# Minibinder mutations against an archease domain-containing protein

The target is a bacterial archease domain-containing protein.

Target sequence: MKRYRVFDHTADLGIEVFGKTQADLFSRAALALFDLLVEGVDAQTTASTEARKLVIDGADSADLFVNFLREILYLFNGEGFLLTECRIAQIAERRLRADIRGRRYDARKDRVKTEIKAVTYHQAAVVQTARGWQGRVVFDV

Starting binder sequence: MSEVTGITIKELREFLKKLEKKIKKARKILRKFDRMRRRFGKDALSRAQQRAVRKAKWRLAQYEYDYRRALRRLAELEAAQ

The predicted pose of the binder on its target:
Amino acid sequence: MKRYRVFDHTADLGIEVFGKTQADLFSRAALALFDLLVEGVDAQTTASTEARKLVIDGADSADLFVNFLREILYLFNGEGFLLTECRIAQIAERRLRADIRGRRYDARKDRVKTEIKAVTYHQAAVVQTARGWQGRVVFDV
Amino acid sequence: MSEVTGITIKELREFLKKLEKKIKKARKILRKFDRMRRRFGKDALSRAQQRAVRKAKWRLAQYEYDYRRALRRLAELEAAQ
């Protein structure tokens, strides 16, 4: 079952994500980013995990979305944190608090599908629709 | 004993060094094309060069975010020693 839609515009990688709530949108977006980054291994991803708490600020909902995804990308690229669970505990227009879990990326076992260099503000949007919430973001690959 | 996903101080310092090189490269690209635009006017850059500038700006913003975040993480790890 598809949890997000990929679009490609001039060799960049974009996603559209839907959630019934804003919290659901953000948690689904974080997991979607990891589905793009790492080969989906359906086995043994529940080994030893580390929990972390995030507090993310932004100037508005779109900025908050980009900042949140930038933090998630940093955790993978900089600290080898492979996100496995994401729950948005609180979210408002300018701040969110998230509880996340992840495991150590292991180059012997895990494979990078897509190298993502940046989360960009290009076409970044968070909008409420009749059916819920829609988010859009473009990654530099 | 449970395995943690934590990065070591050594690994984080290595990441910071690699990131410094990436930042320097991105800034060099931006300075090169900024000089061209100033010297030859607003139409000096081709569409491909404009895209390269845009990508360098995107990468620099991410790398600078990562650098500050990694420094903060390093301080946390060093304080816990």

All structures and binding effects here are computed predictions, not experimental findings.

Design 1. The binder takes valine in place of Arg73, a second-helix residue that forms a salt bridge with target Glu79 and lies near target Arg52. Predicted binding strength seems far lower than for the incumbent, which is the starting design. The variant has no reliable docked position. Valine is short and uncharged, so losing the reach and charge that suit Glu79 is the likely cause.

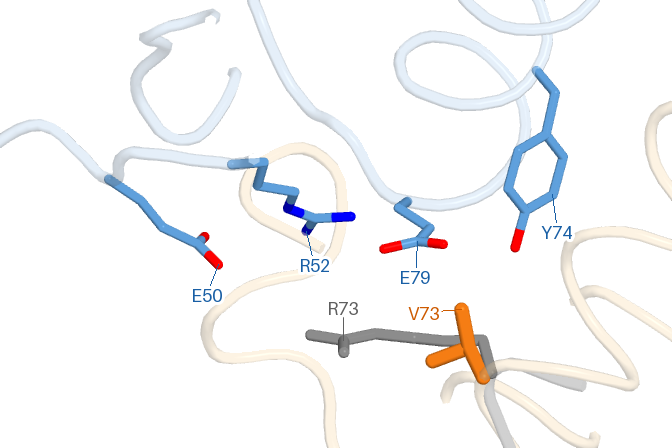
Valine in place of Arg73, overlaid on the earlier pose near target Glu50, Arg52, Tyr74 and Glu79; close-ups show old side chains in gray, new ones in orange and target residues in blue. Here and below, any dashes link polar atoms that lie close in one sampled model; the text follows the consensus of the predictions, so the two can differ.

Design 2. The mutation is leucine in place of Glu3, which lies in the binder's N-terminal loop and only grazes target Ser48. If it is introduced, binding is expected to weaken greatly. The binder docks differently, with Leu3 against target Tyr121. An exposed hydrophobic side chain may encourage a competing arrangement, since the faint original contact hardly explains the loss.

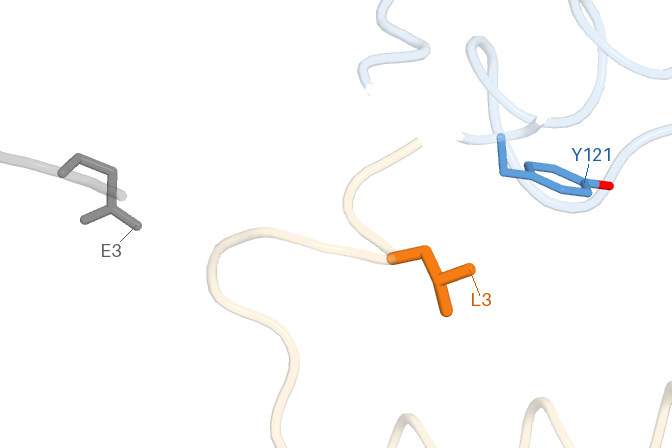
Leucine in place of Glu3 near target Tyr121, with the old binder overlaid on the new pose.

Design 3. The binder takes isoleucine in place of Glu3, beside target Ser48, and leucine in place of Ala70, which rests on target Tyr74 from the second helix. The pair is a large predicted loss for binding. The binder shifts, leaving Ile3 without a lasting contact and Leu70 against target Tyr121 and His122. Leucine may be too bulky beside Tyr74, but design 2 suggests that a hydrophobic residue at position 3 could suffice to explain the loss.

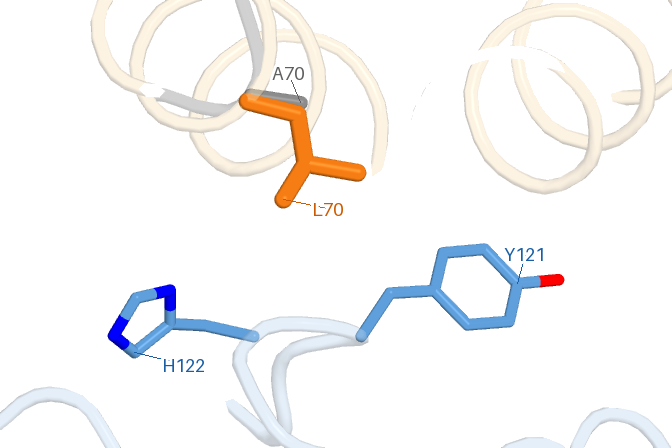
Leucine in place of Ala70 near target Tyr121 and His122, with the old binder overlaid on the new pose.

Design 4. This design has tyrosine in place of Leu12 and asparagine in place of Lys55. In the first helix, Leu12 brushes target Tyr74 and Gly78; in the second, Lys55 forms salt bridges with target Asp12 and Asp140. Compared with the incumbent, the pair produces much looser modelled binding. Tyr12 hydrogen-bonds to target Glu79, but Asn55 scarcely reaches Asp140. Binder Glu11 also loses its salt bridge to target Arg104, and binder Ala70 leaves target Tyr74. Removing a positive charge beside the aspartates is plausibly costly, though neither mutation is tested alone.

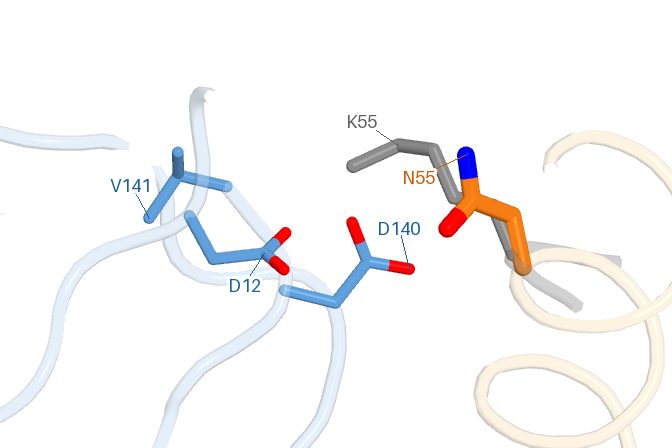
Asparagine in place of Lys55, with target Asp12, Asp140 and Val141.

Design 5. The mutations are isoleucine in place of Val4, a loop residue skimming target Ser48, and tyrosine in place of Arg69, which lies against target Glu71 and Tyr74 from the second helix and forms a salt bridge with Glu71. Together they strongly disfavor binding in the prediction. The binder adopts another position, with Tyr69 on target Tyr121 and His122 and Ile4 making no stable contact. Tyrosine cannot supply the charge pairing with Glu71, which may be the main problem.

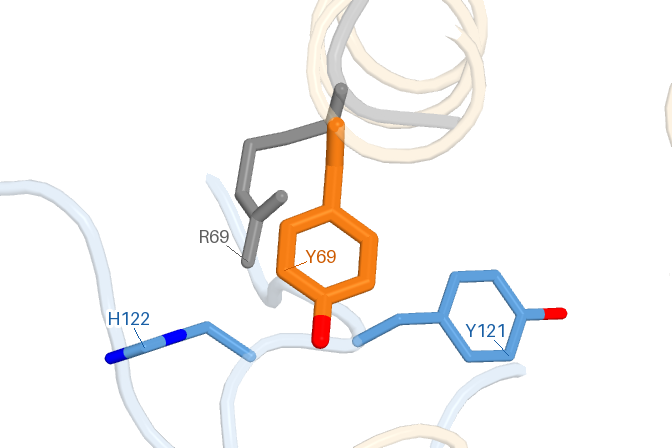
Tyrosine in place of Arg69 near target Tyr121 and His122, with the old binder overlaid on the new pose.

Design 6. The binder takes alanine in place of Ser2, a loop residue with no consistent target contact, and glutamine in place of Phe15, which sits against target Tyr74, Asn77 and Gly78 from the first helix. When introduced together, they are predicted to impair binding severely. No dependable complex emerges. Phe15 is the likelier source of the loss, because a flexible polar side chain is a poor substitute for a flat ring covering this patch.

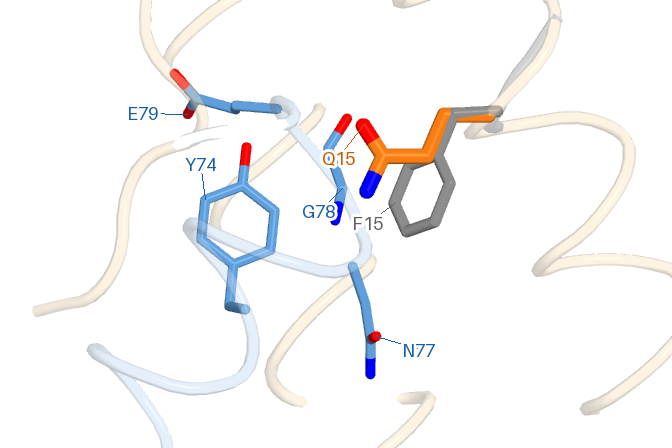
Glutamine in place of Phe15, overlaid on the earlier pose near target Tyr74, Asn77, Gly78 and Glu79.

Design 7. The mutation is leucine in place of Asp66, a second-helix residue lying against target Tyr74. Computed binding strength seems lower than for the incumbent. Leu66 still meets Tyr74, but binder Ala70 no longer does. Binder Gln62 also stops packing against target Arg70, and binder Arg51 loses its hydrogen bond to the backbone of target Thr10. The larger side chain probably nudges the helix out of place.

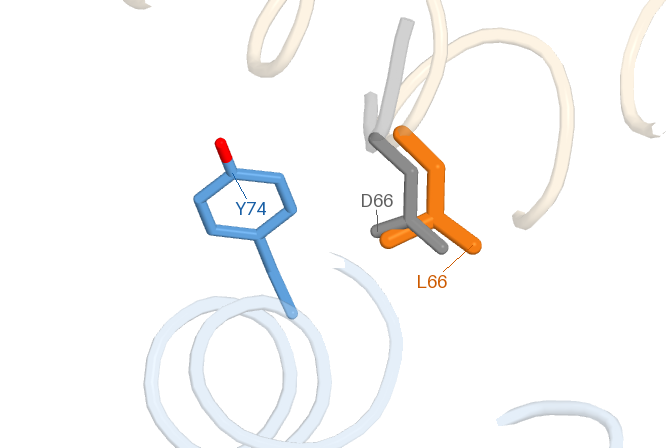
Leucine in place of Asp66, with target Tyr74.

Design 8. The second helix takes tyrosine in place of Gln62 and phenylalanine in place of Tyr63. Gln62 fits against target Arg70, Leu73 and Ala118 and hydrogen-bonds to the backbone of target Val119, while Tyr63 just touches target Lys117. With both introduced, binding is expected to weaken sharply. The binder's placement becomes uncertain. Position 63 loses only a hydroxyl, so a rigid ring crowding the space around position 62 is the more plausible cause.

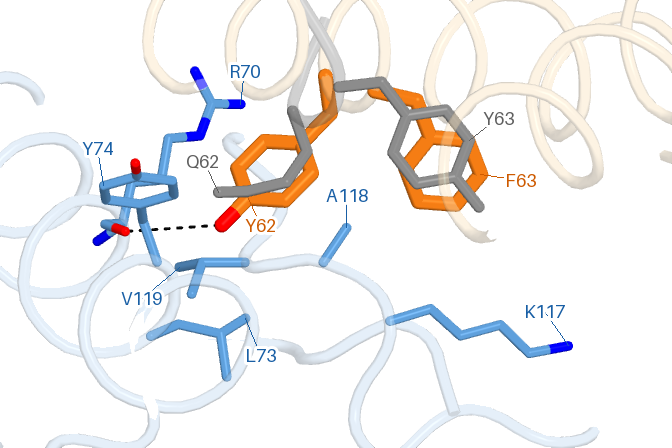
Tyrosine in place of Gln62 and phenylalanine in place of Tyr63, with target Arg70, Leu73, Tyr74, Lys117, Ala118 and Val119.

Design 9. This design has aspartate in place of Gly6, whose loop backbone hydrogen-bonds to target Arg104, and leucine in place of Phe15, the ring on target Tyr74, Asn77 and Gly78. The combination is a heavy predicted loss for binding. The variant finds no convincing position on the target. Aspartate may restrict a loop shape that glycine allows, and leucine may cover the patch less well than a ring, but the effects cannot be separated.

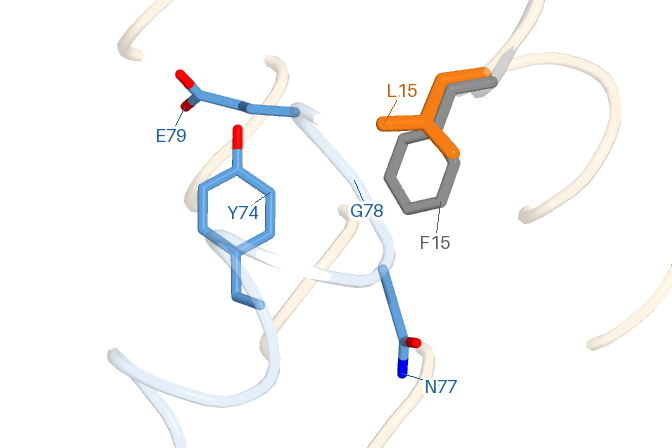
Leucine in place of Phe15, overlaid on the earlier pose near target Tyr74, Asn77, Gly78 and Glu79.

Design 10. The binder takes methionine in place of Gln62, which contacts target Arg70, Leu73 and Ala118 and hydrogen-bonds to the backbone of target Val119. Compared with the incumbent, this produces roughly equivalent predicted binding, and it is not adopted. Met62 keeps the packing but lacks the hydrogen bond. A slender, flexible shape therefore seems to matter more here than polarity.

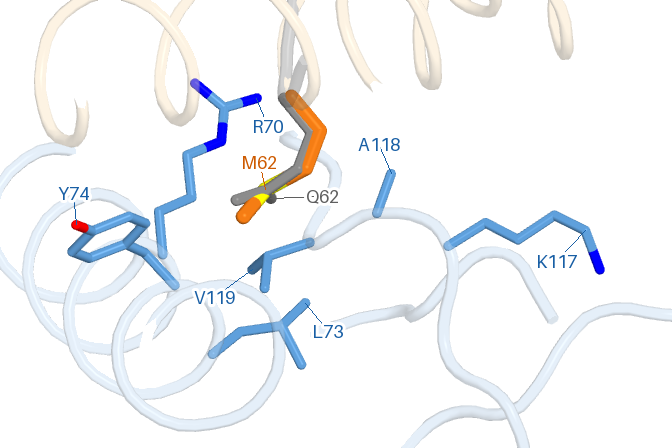
Methionine in place of Gln62, with target Arg70, Leu73, Tyr74, Lys117, Ala118 and Val119.

Design 11. The mutations are proline in place of Ile7, a loop residue against target Glu79, and lysine in place of Arg51, a second-helix residue with a hydrogen bond to the backbone of target Thr10 and a salt bridge to target Asp12. Together they favor binding in the model, and both are carried forward in the new incumbent. Pro7 still meets Glu79, Lys51 keeps the hydrogen bond without the salt bridge, and binder Tyr65 gains contact with target Tyr74. Proline may steady the loop, but neither mutation can be credited alone.

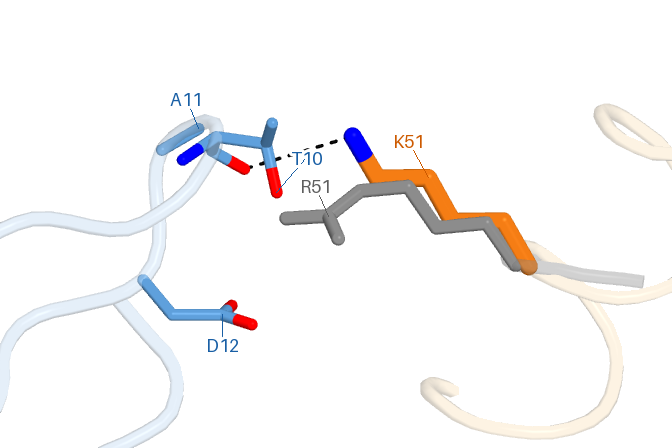
Lysine in place of Arg51, with target Thr10, Ala11 and Asp12.

Design 12. The second helix takes proline in place of Asp66, the neighbor of target Tyr74. When introduced, it is predicted to impair binding greatly. Pro66 hardly touches Tyr74. Binder Gln62 gains contacts with target Arg70 and Thr120, but binder Lys55 loses its salt bridge to target Asp12, and binder Trp58 leaves target Asp12 and His122. Proline lacks the backbone hydrogen that a helix relies on, so it probably distorts this stretch.

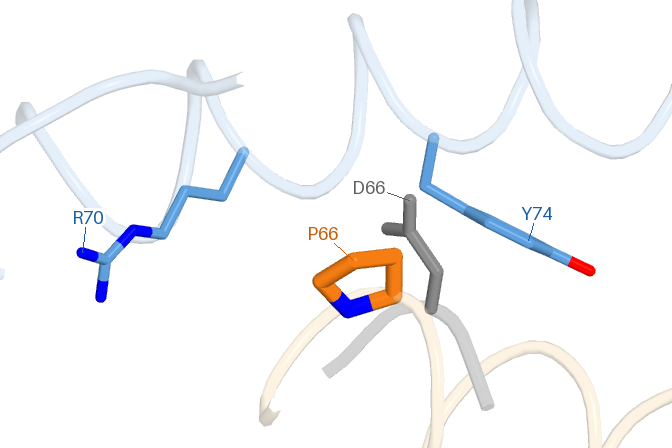
Proline in place of Asp66, with target Arg70 and Tyr74.

Design 13. This design has arginine in place of Ala61, which grazes target Arg70 from the second helix, and tyrosine in place of Gln62, which meets target Arg70, Leu73, Ala118 and Val119. Modelled binding strength seems far below the incumbent's. Arg61 reaches target Tyr121, while Tyr62 keeps Arg70 and Ala118 but loses Leu73 and the Val119 hydrogen bond. Binder Trp58 pulls away from target Asp12 and Asp140, and binder Arg59 stops packing on target Lys117. As in design 8, tyrosine may be too bulky, though it is never tested alone.

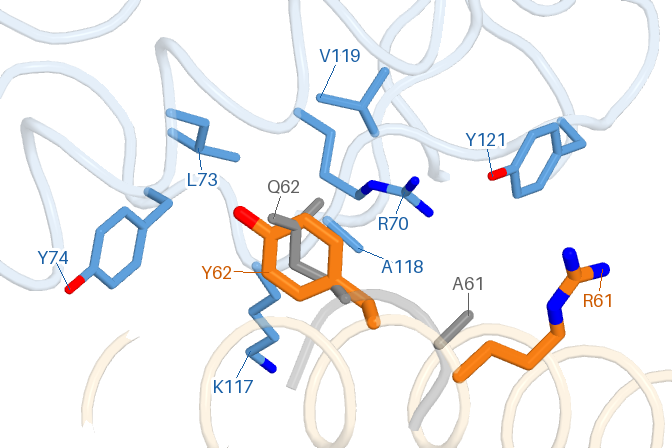
Tyrosine in place of Gln62 and arginine in place of Ala61, with target Arg70, Leu73, Tyr74, Lys117, Ala118, Val119 and Tyr121.

Design 14. The binder takes methionine in place of Arg69 and lysine in place of Arg73, the residues that form salt bridges with target Glu71 and Glu79, respectively. If both are introduced, binding is expected to weaken substantially. The binder docks differently, and neither new side chain holds a target contact. Together with designs 1 and 5, this suggests that the arginines anchor this end of the helix, although lysine alone might behave differently.

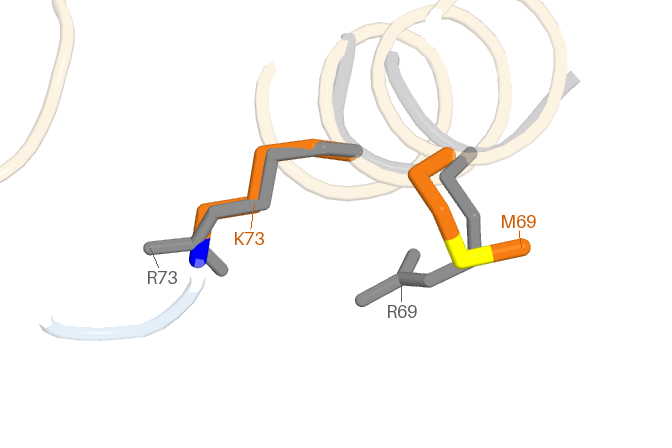
Methionine in place of Arg69 and lysine in place of Arg73, with the old binder overlaid on the new pose and no target residue close enough to draw.

Design 15. The mutation is asparagine in place of Asp66, against target Tyr74. It is a predicted gain for binding and joins Pro7 and Lys51 in the new incumbent. Asn66 touches the same tyrosine, so contacts alone do not explain the gain. Asparagine removes a negative charge facing a target helix that carries Glu71 and Glu79, and it probably benefits from doing so without leucine's bulk or proline's backbone strain.

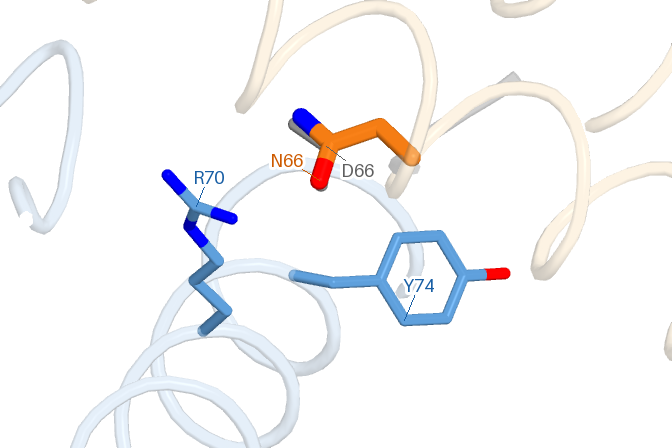
Asparagine in place of Asp66, with target Arg70 and Tyr74.

Design 16. The binder takes asparagine in place of Thr5, a loop residue brushing target Glu50 and Arg104, and tyrosine in place of Phe33, a first-helix residue with no regular target contact. Compared with the incumbent, the pair produces about the same computed binding, and neither is kept. Asn5 lies against Glu50 and hydrogen-bonds to the backbone of target Ser48, while Tyr33 stays off the interface. New contacts on a mobile loop may be worth little.

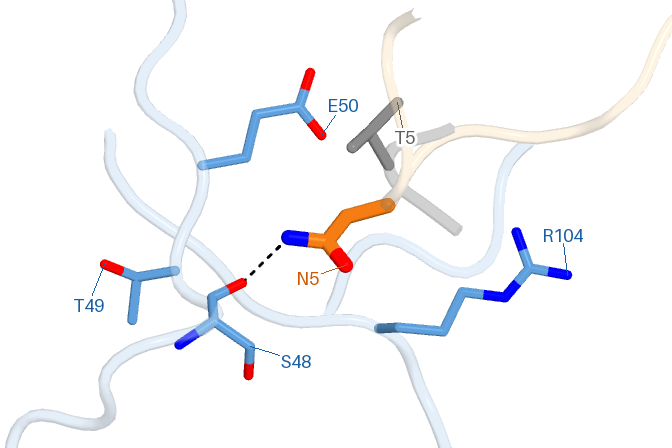
Asparagine in place of Thr5, with target Ser48, Thr49, Glu50 and Arg104.

Design 17. This design has asparagine in place of Thr5, beside target Glu50 and Arg104, and alanine in place of Trp58, which spreads from the second helix across target Asp12, Thr120, His122 and Asp140. The pair has an essentially neutral influence on predicted binding, and the incumbent stays. Asn5 meets Glu50, and Ala58 retains only Thr120. Unless Asn5 compensates, which design 16 gives little reason to expect, the large ring contributes less than its contacts suggest.

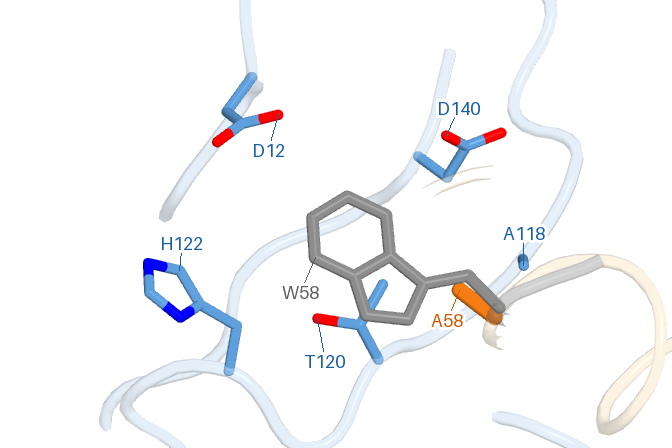
Alanine in place of Trp58, with target Asp12, Ala118, Thr120, His122 and Asp140.

The best overall is design 15, with proline in place of Ile7, lysine in place of Arg51 and asparagine in place of Asp66. It is predicted to bind far better than the starting design, and its interface is modelled with confidence.

Final binder sequence: MSEVTGPTIKELREFLKKLEKKIKKARKILRKFDRMRRRFGKDALSRAQQKAVRKAKWRLAQYEYNYRRALRRLAELEAAQ

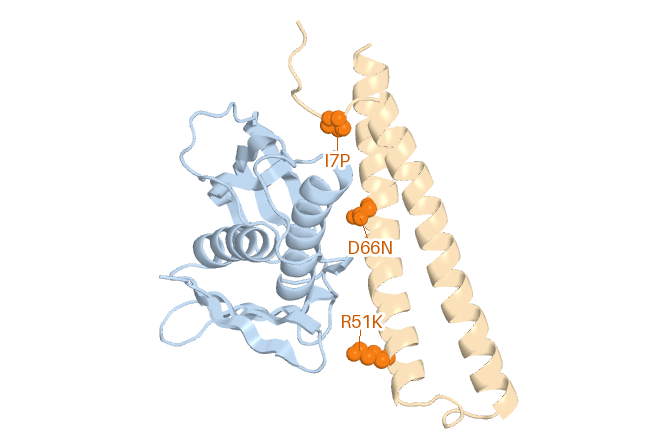
The whole final complex, with the target in pale blue, the binder in pale orange and side chains that differ from the start as orange spheres.

Against this target, the predictions favor positive side chains facing its acidic residues: binder Arg73 at Glu79, most clearly, and probably binder Arg69 at Glu71 and Lys55 at Asp12 and Asp140. Around target Tyr74, they favor a small, neutral, polar residue at binder position 66 and, less certainly, an aromatic ring at 15 and alanine at 70. Binder position 62 suits a slender chain such as glutamine or methionine. Pro7 and Lys51 are favored as a pair, while Trp58 appears replaceable. Binder Arg59 and Tyr65 also sit in the interface, at target Asp140 and Glu71 respectively, but are untested. The changes to avoid are removing the anchoring charges, putting proline or leucine at 66, making position 3 hydrophobic and, probably, placing a bulky ring at 62.